Researcher: The target is the transcriptional regulator MraZ from Actinomycetota: MQRFVGRYERQVDDKGRLALPSAFRARFEPRCFLARGQDGCIDVMTEEGFDEMVAELLDKVKRGEMSKSQQRALSGDTAEVALDAQGRFLITQELREFSGIEPKAAVIVAGSFDRVEIWNPVQYSQQIEHGSALIKGTSS

The starting nanobody is: QVQLVESGGGLVQAGGSLRLSCAASGSISDDAIMGWYRQAPGKQRELVAAIGSEDGKNYADSVKGRFTLSRDNAKNTVYLQMNSLKPEDTAVYYCNVLQGKDYWGQGTQVTVSS

This is the structural model for those sequences.
Amino acid sequence: MQRFVGRYERQVDDKGRLALPSAFRARFEPRCFLARGQDGCIDVMTEEGFDEMVAELLDKVKRGEMSKSQQRALSGDTAEVALDAQGRFLITQELREFSGIEPKAAVIVAGSFDRVEIWNPVQYSQQIEHGSALIKGTSS
Amino acid sequence: QVQLVESGGGLVQAGGSLRLSCAASGSISDDAIMGWYRQAPGKQRELVAAIGSEDGKNYADSVKGRFTLSRDNAKNTVYLQMNSLKPEDTAVYYCNVLQGKDYWGQGTQVTVSS
């Protein structure tokens, strides 16, 4: 079971690299998997988390709940990237464009329980404002 | 503790320009995100521009190309240059620093007349 929690302010460097917060880094070495996240973030998955997602996706295709064309599109949108000795990885230009992240941009790196998310701060603040308004006395 | 003092608001005609400034004092983290929110009457507060310590900037779509965020590192001051102002930009503008939690200024009124 993966448990990513917390929010960290970070910056993307001029080459598009991001250093994972130390709280998350050991769970991802030597590589992580990046995908388009819901609502415009970048999902960052461990090898284990990525394997679980792929298994679920392939099962949906087998059941007819997802087409082979959708499978091809999703696999083409995913990037496998290596972490360097400083825990940095490259966010591909395609994913930066999807998420509205310019070089040197500030980002929010947030745990989302089973994965990590990278957010443009403007989009993140919109999501937090919306989600906070929906939550009332959650006990679970 | 972080303290924020905004200035530069006022009344301006549509198409005009204003420059807001925000002087920050106290302990500012190397990873802090500084920026500007705005809140019009009856609306939710929205982040319109943010800048990190490496000077990379993020803008809301509604202000891209019209607003420019910059900072003076020697003075711990950020500036919001607002050009081509529209009546829809009328709001109280709040300086913000995010470093573990949000720190807020008292706000400065910007009013854009048609």
């Amino acid at each position: 079971m993966q448990r990513f929690v917390g929010r960290y302010e970070r910056q993307v460097d001029d080459k598009g690299r991001l250093a994972l917060p130390s709280a998350f880094r050991a769970r991802f070495e030597p590589r992580c998997f990046l995908a388009r996240g819901q609502d415009g973030c970048i999902d960052v998955m461990t090898e284990e988390g990525f394997d679980e997602m792929v298994a679920e996706l392939l099962d949906k295709v087998k059941r007819g709940e997802m087409s082979k064309s959708q499978q091809r599109a999703l696999s083409g949108d995913t990037a496998e990237v290596a972490l360097d000795a400083q825990g940095r990885f490259l966010i591909t230009q395609e994913l930066r464009e999807f998420s509205g992240i310019e070089p040197k941009a500030a980002v929010i790196v947030a745990g989302s329980f089973d994965r990590v998310e990278i957010w443009n701060p403007v989009q993140y603040s919109q999501q937090i404002e919306h989600g906070s308004a929906l939550i009332k006395g959650t006990s679970s | 503790q972080v303290q924020l003092v905004e200035s530069g608001g006022g009344l301006v005609q549509a198409g005009g320009s204003l420059r807001l400034s925000c002087a920050a004092s106290g302990s500012i983290s190397d990873d802090a995100i500084m920026g500007w929110y705005r809140q019009a009457p009856g609306k939710q507060r929205e982040l319109v521009a943010a800048i990190g310590s490496e000077d990379g900037k993020n803008y809301a779509d509604s202000v891209k190309g019209r607003f420019t965020l910059s900072r003076d590192n020697a003075k711990n001051t950020v500036y919001l240059q607002m050009n081509s102002l529209k009546p829809e930009d009328t709001a109280v503008y709040y300086c913000n620093v995010l470093q573990g939690k949000d720190y807020w200024g008292q706000g400065t009124q910007v009013t854009v007349s048609s």

Modeller: All structures and binding outcomes discussed here are computed predictions, not measurements.

Researcher: Numbering sequentially along each chain, the first design is G56A, in the nanobody's CDR2. What happens?

Modeller: Predicted binding is greatly reduced. In the starting design, the backbone of G56 hydrogen bonds to the backbone of target K104; with alanine, the nanobody cannot be placed reliably. Such a close approach may leave no room for even a methyl group. The starting design remains the current lead.

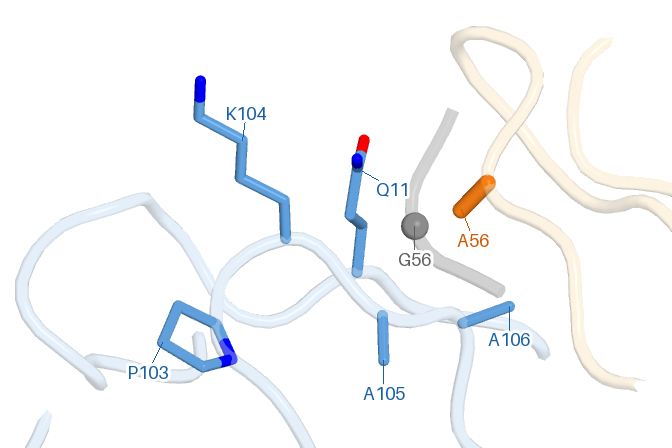
G56A near target Q11, K104 and A106, with the old side chain gray, the new one orange and target residues blue. Here and below, any dashes link polar atoms that lie close in one sampled model; the description keeps to bonds found in a majority of the models.

Researcher: What about an aromatic residue there, G56Y?

Modeller: It sharply reduces predicted binding. No dependable complex emerges to show whether the bond to target K104 survives. Tyrosine offers more contact surface, but probably needs space that is lacking here.

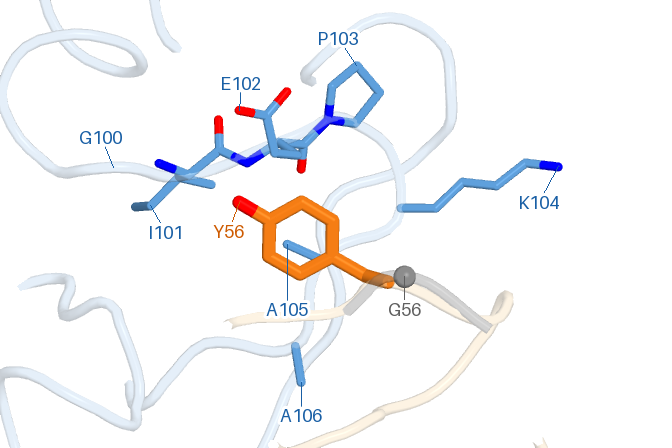
G56Y laid onto the earlier design's pose, near target E102, P103 and K104.

Researcher: How does N58H, also in CDR2, fare?

Modeller: Predicted binding is much reduced. N58 rests against target P121, while the histidine design has no well-defined position. The larger, stiffer ring may fit poorly where a compact amide sits.

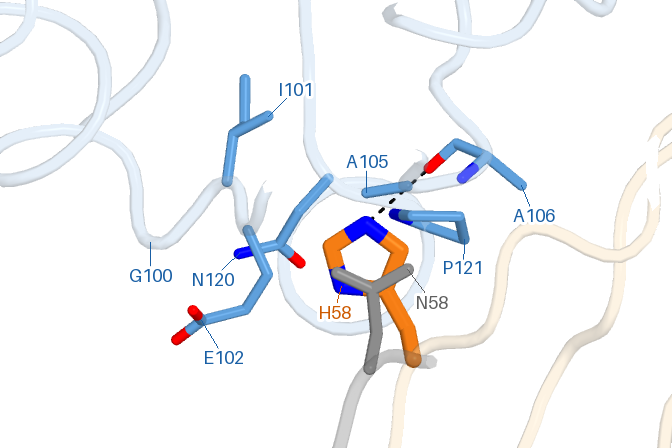
N58H beside target A106, N120 and P121.

Researcher: And the hydrophobic substitution G56I?

Modeller: The reduction in predicted binding is large, and the placement is uncertain. Alanine, tyrosine and isoleucine all behave alike, suggesting that pairing with the backbone of target K104 depends on glycine's small size or conformational freedom.

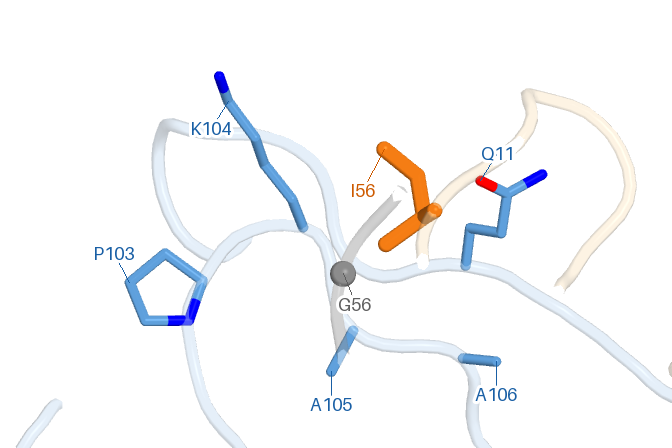
G56I near target Q11, K104 and A105.

Researcher: What does D30N in CDR1 do together with G52D in CDR2?

Modeller: The pair strongly reduces predicted binding. Originally D30 grazes target Q11, and G52 grazes target Q11 and A106; the new contacts are unresolved. Aspartate may crowd position 52 or bury a charge, but its effect cannot be separated from removing the charge at 30.

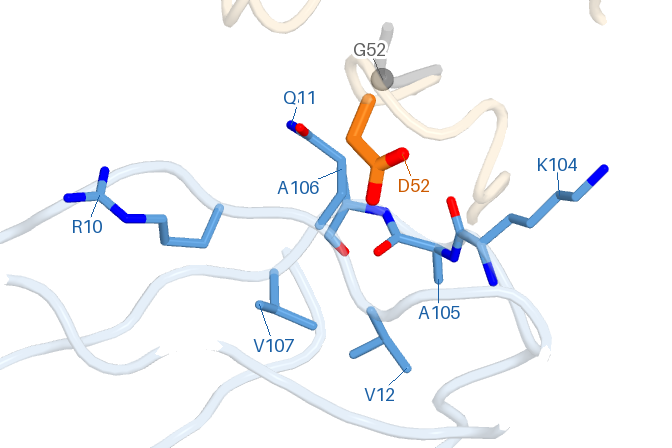
G52D laid onto the earlier design's pose, near target Q11 and A106.

Researcher: Suppose I33L in CDR1 is combined with G56N.

Modeller: Predicted binding is heavily reduced. I33 lies against target E9 and A106, and G56 bonds to target K104, but the variant gives no trustworthy arrangement. Losing glycine could be enough, judging by the other substitutions there, so leucine's share is unknown.

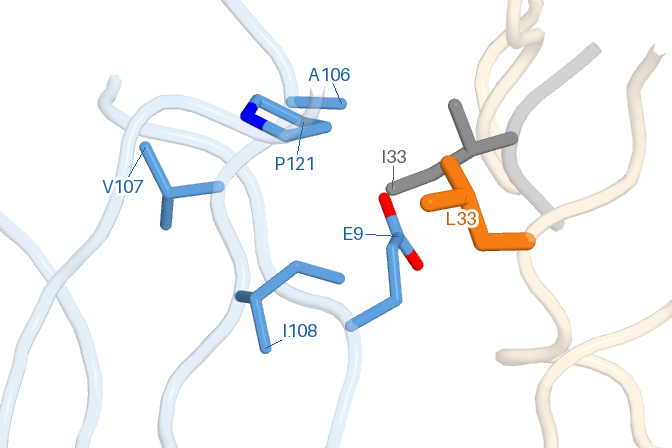
I33L among target E9, A106, I108 and P121.

Researcher: Moving to CDR3, what about L98R?

Modeller: This greatly reduces predicted binding. L98 sits against target E9, so a salt bridge from arginine might seem plausible, yet no reliable complex emerges. Leucine's shape against the glutamate's nonpolar carbons may matter more than an opposite charge.

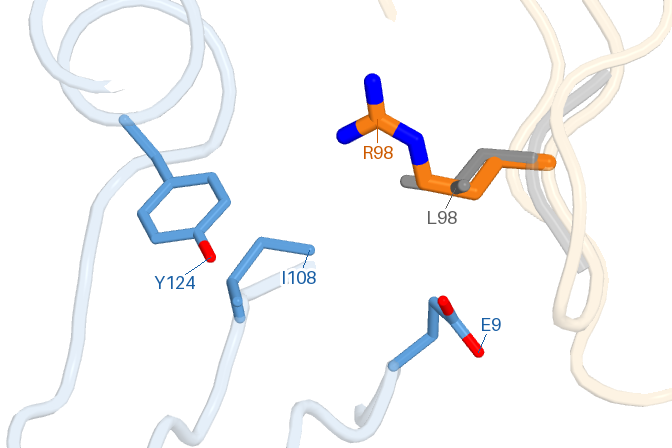
L98R laid onto the earlier design's pose, near target E9, I108 and Y124.

Researcher: And S53H in CDR2 with L98H?

Modeller: Predicted binding is again far reduced. S53 has only a marginal contact with target Q11, and L98 meets target E9; neither histidine can be located with confidence. Replacing leucine with a polar ring may be costly, though either substitution could be responsible.

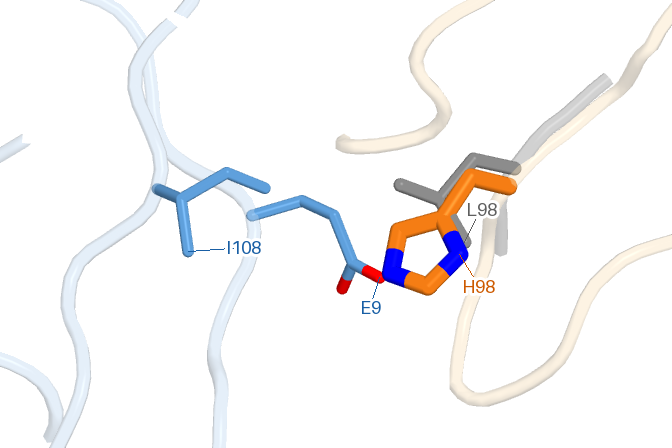
L98H beside target E9 and I108.

Researcher: What is the effect of Y59V in CDR2?

Modeller: It brings a large reduction in predicted binding. Y59 only brushes target V122, so its contacts do not explain why the valine design lacks a convincing placement. The current lead is still the starting sequence.

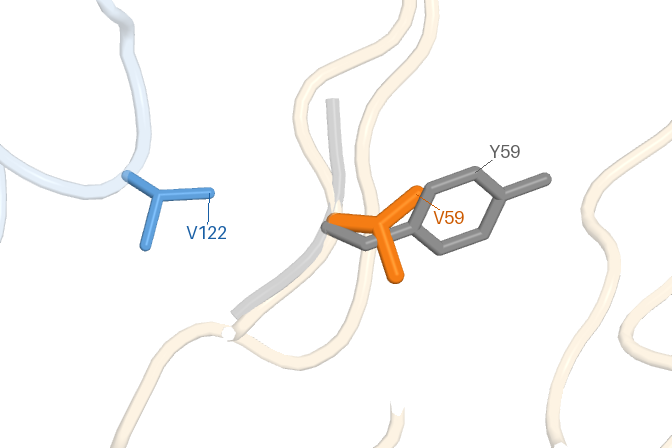
Y59V laid onto the earlier design's pose, beside target V122.

Researcher: How about D31L in CDR1?

Modeller: Predicted binding is improved. D31 contacts target E9 and forms a salt bridge with target R10. Leucine gives up the bridge and lies against R10, while binder D30 gains a backbone hydrogen bond to target Q11. Arginine's long side chain offers nonpolar surface, and removing a negative charge beside target E9 may also help. The D31L design becomes the current lead.

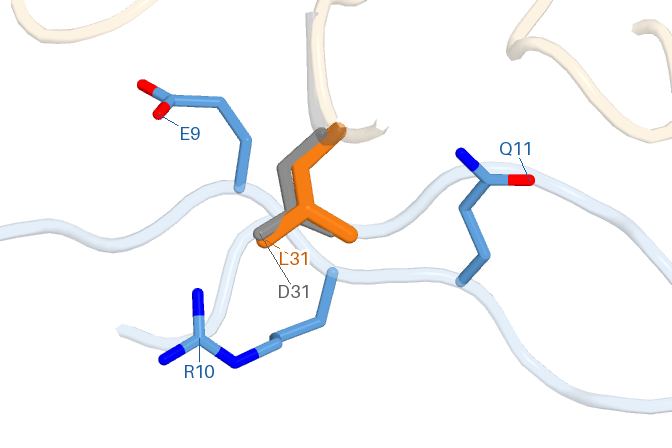
D31L beside target E9, R10 and Q11.

Researcher: On that background, what does L98V do?

Modeller: Against the current lead, predicted binding is sharply reduced. Leucine's contact with target E9 gives way to an uncertain placement. Valine is hydrophobic too, but shorter and branched nearer the backbone, so this position probably needs leucine's reach and shape.

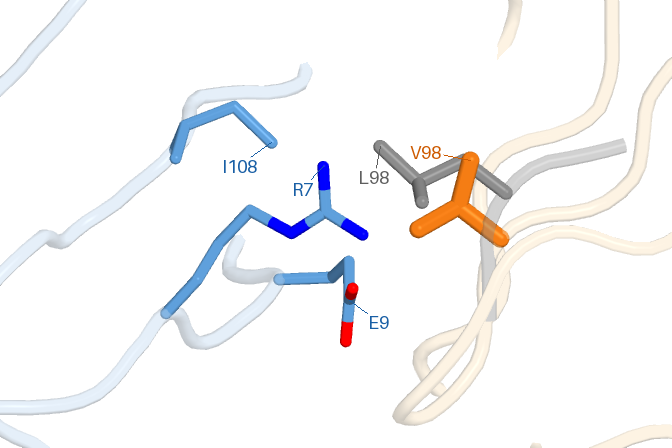
L98V near target R7, E9 and I108.

Researcher: What if I33L is paired with K101R in CDR3?

Modeller: Together they greatly reduce predicted binding. Residue 33 moves its contact from target E9 and A106 to target P121, and neither lysine nor arginine at 101 engages the target consistently. Binder Y37 gains contact with target S125, but D30 loses its bond to target Q11 and binder E54 leaves target K104. This suggests a shifted interface, without isolating either substitution as the cause.

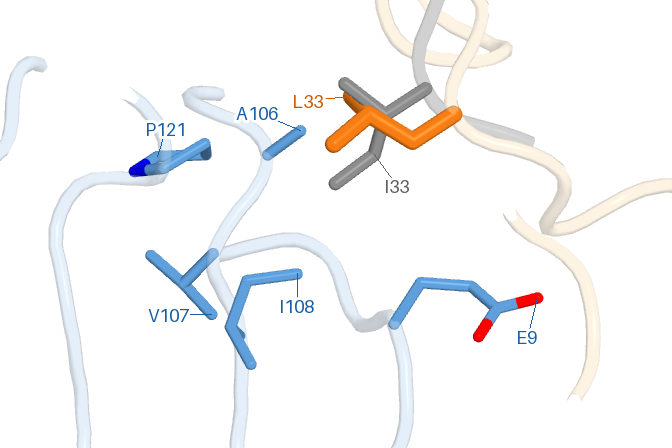
I33L with target E9, A106 and P121.

Researcher: How does A50R in CDR2 fare?

Modeller: It strongly reduces predicted binding. A50 makes only light contact with target P121, and the arginine design has no dependable placement. A long, charged side chain may not fit the space that alanine occupies.

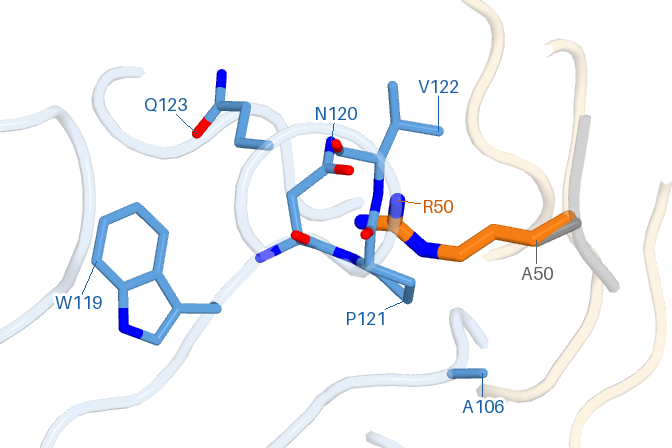
A50R laid onto the earlier design's pose, near target A106, P121 and V122.

Researcher: And I33L with L31S, both in CDR1?

Modeller: Predicted binding is reduced. Where L31 lies against target R10, serine only skims target E9 and R10. L33 keeps target E9 but trades A106 for P121. Binder Y37 gains contact with target S125, and G56 gains a backbone hydrogen bond to target Q11. However, binder D30 and S53 lose their hydrogen bonds to Q11, and E54 loses contact with target K104. The resemblance to the I33L and K101R design hints that branching at 33 matters, although neither pair isolates I33L. The current lead keeps L31 and I33.

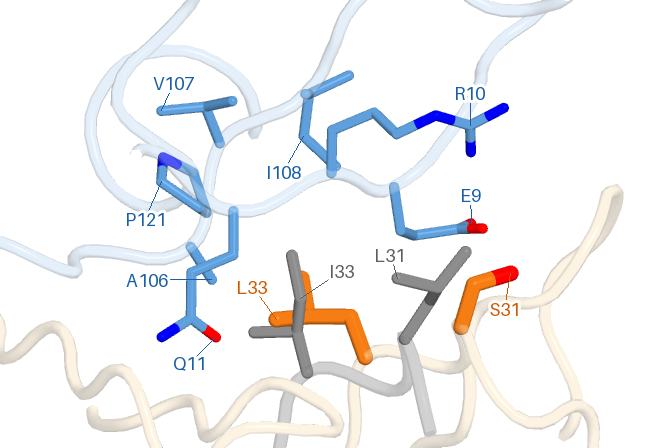
I33L and L31S near target E9, R10, A106 and P121.

Researcher: What about D30E with G52K?

Modeller: Predicted binding is much reduced. In the current lead, the backbone of D30 bonds to target Q11, and G52 lightly touches target Q11 and A106; the new arrangement is uncertain. Designs with either charge at 52 fare poorly, which may reflect a lack of room, but both also change position 30.

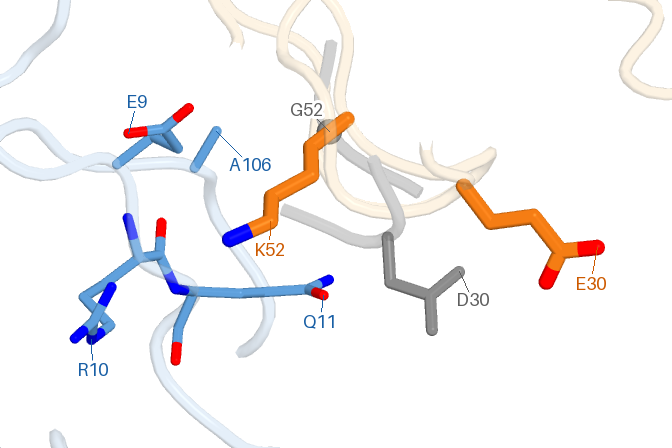
G52K and D30E near target R10, Q11 and A106.

Researcher: What does D102Y in CDR3 do?

Modeller: It improves predicted binding. D102 scarcely reaches target R7, whereas tyrosine rests against it, and binder D55 gains a salt bridge with target K104. A broad aromatic ring probably covers the arginine better than a short acid can. This design, carrying D31L and D102Y, becomes the current lead.

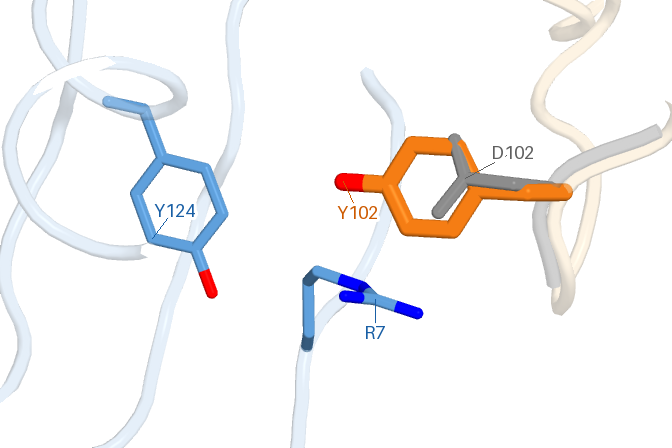
D102Y beside target R7 and Y124.

Researcher: And E54W with Y59M, both in CDR2?

Modeller: Predicted binding is improved. E54 lies against target K104; tryptophan keeps that contact, spreads over target Q11, V12 and D13, and makes a backbone hydrogen bond to Q11. Methionine at 59 only brushes target V122, as tyrosine does. Binder N58 also gains a hydrogen bond to the backbone of target A106. The large ring's added surface is a plausible explanation, but the two substitutions cannot be separated. Both are carried forward.

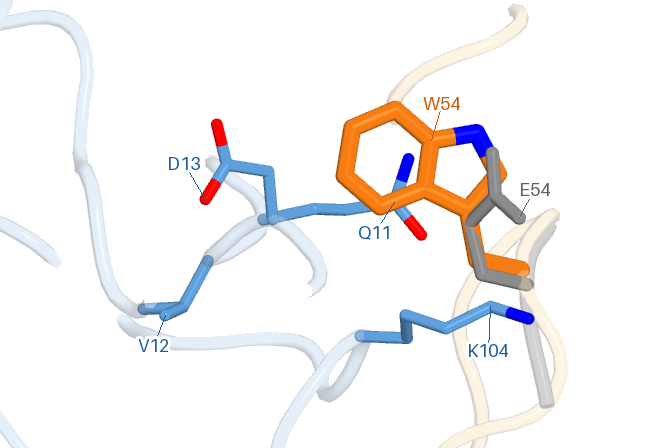
E54W beside target Q11, V12, D13 and K104.

Researcher: Which design is best overall?

Modeller: The one carrying D31L, E54W, Y59M and D102Y. Its predicted binding is greatly improved over the start, and its interface is modelled with confidence. Its sequence is: QVQLVESGGGLVQAGGSLRLSCAASGSISDLAIMGWYRQAPGKQRELVAAIGSWDGKNMADSVKGRFTLSRDNAKNTVYLQMNSLKPEDTAVYYCNVLQGKYYWGQGTQVTVSS

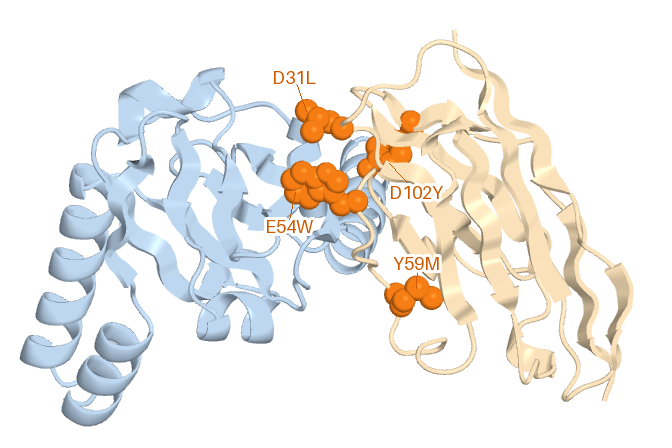
The whole final complex, with the target pale blue, the binder pale orange and side chains that differ from the start as orange spheres.

Researcher: What does this target want from a binder?

Modeller: The predictions favor a close-fitting center. Binder G56 pairs with the backbone of target K104, and the compact amide of binder N58 meets target A106 and P121. Aliphatic I33 and L98 lie against target E9, with I33 also reaching target A106. Binder S53 and G100 hydrogen bond to target Q11 and E9 respectively, and D55 forms a salt bridge with target K104. In the framework, L47 covers target P121, V122 and S125, and Y37 joins it at S125.

Around that center, they favor hydrophobic or aromatic side chains in place of three acids: leucine at 31 near target R10, tyrosine at 102 against target R7 and, in combination with M59, tryptophan at 54 across target Q11 to D13 and K104.

They disfavor replacing the binder's G56 or L98, and likewise histidine at 58, arginine at 50 and valine at 59. Leucine at 33 and charged residues at 52 also look unfavorable, though that evidence comes only from paired substitutions. Even beside this target's charged residues, a well-shaped side chain often appears to count for more than an opposite charge.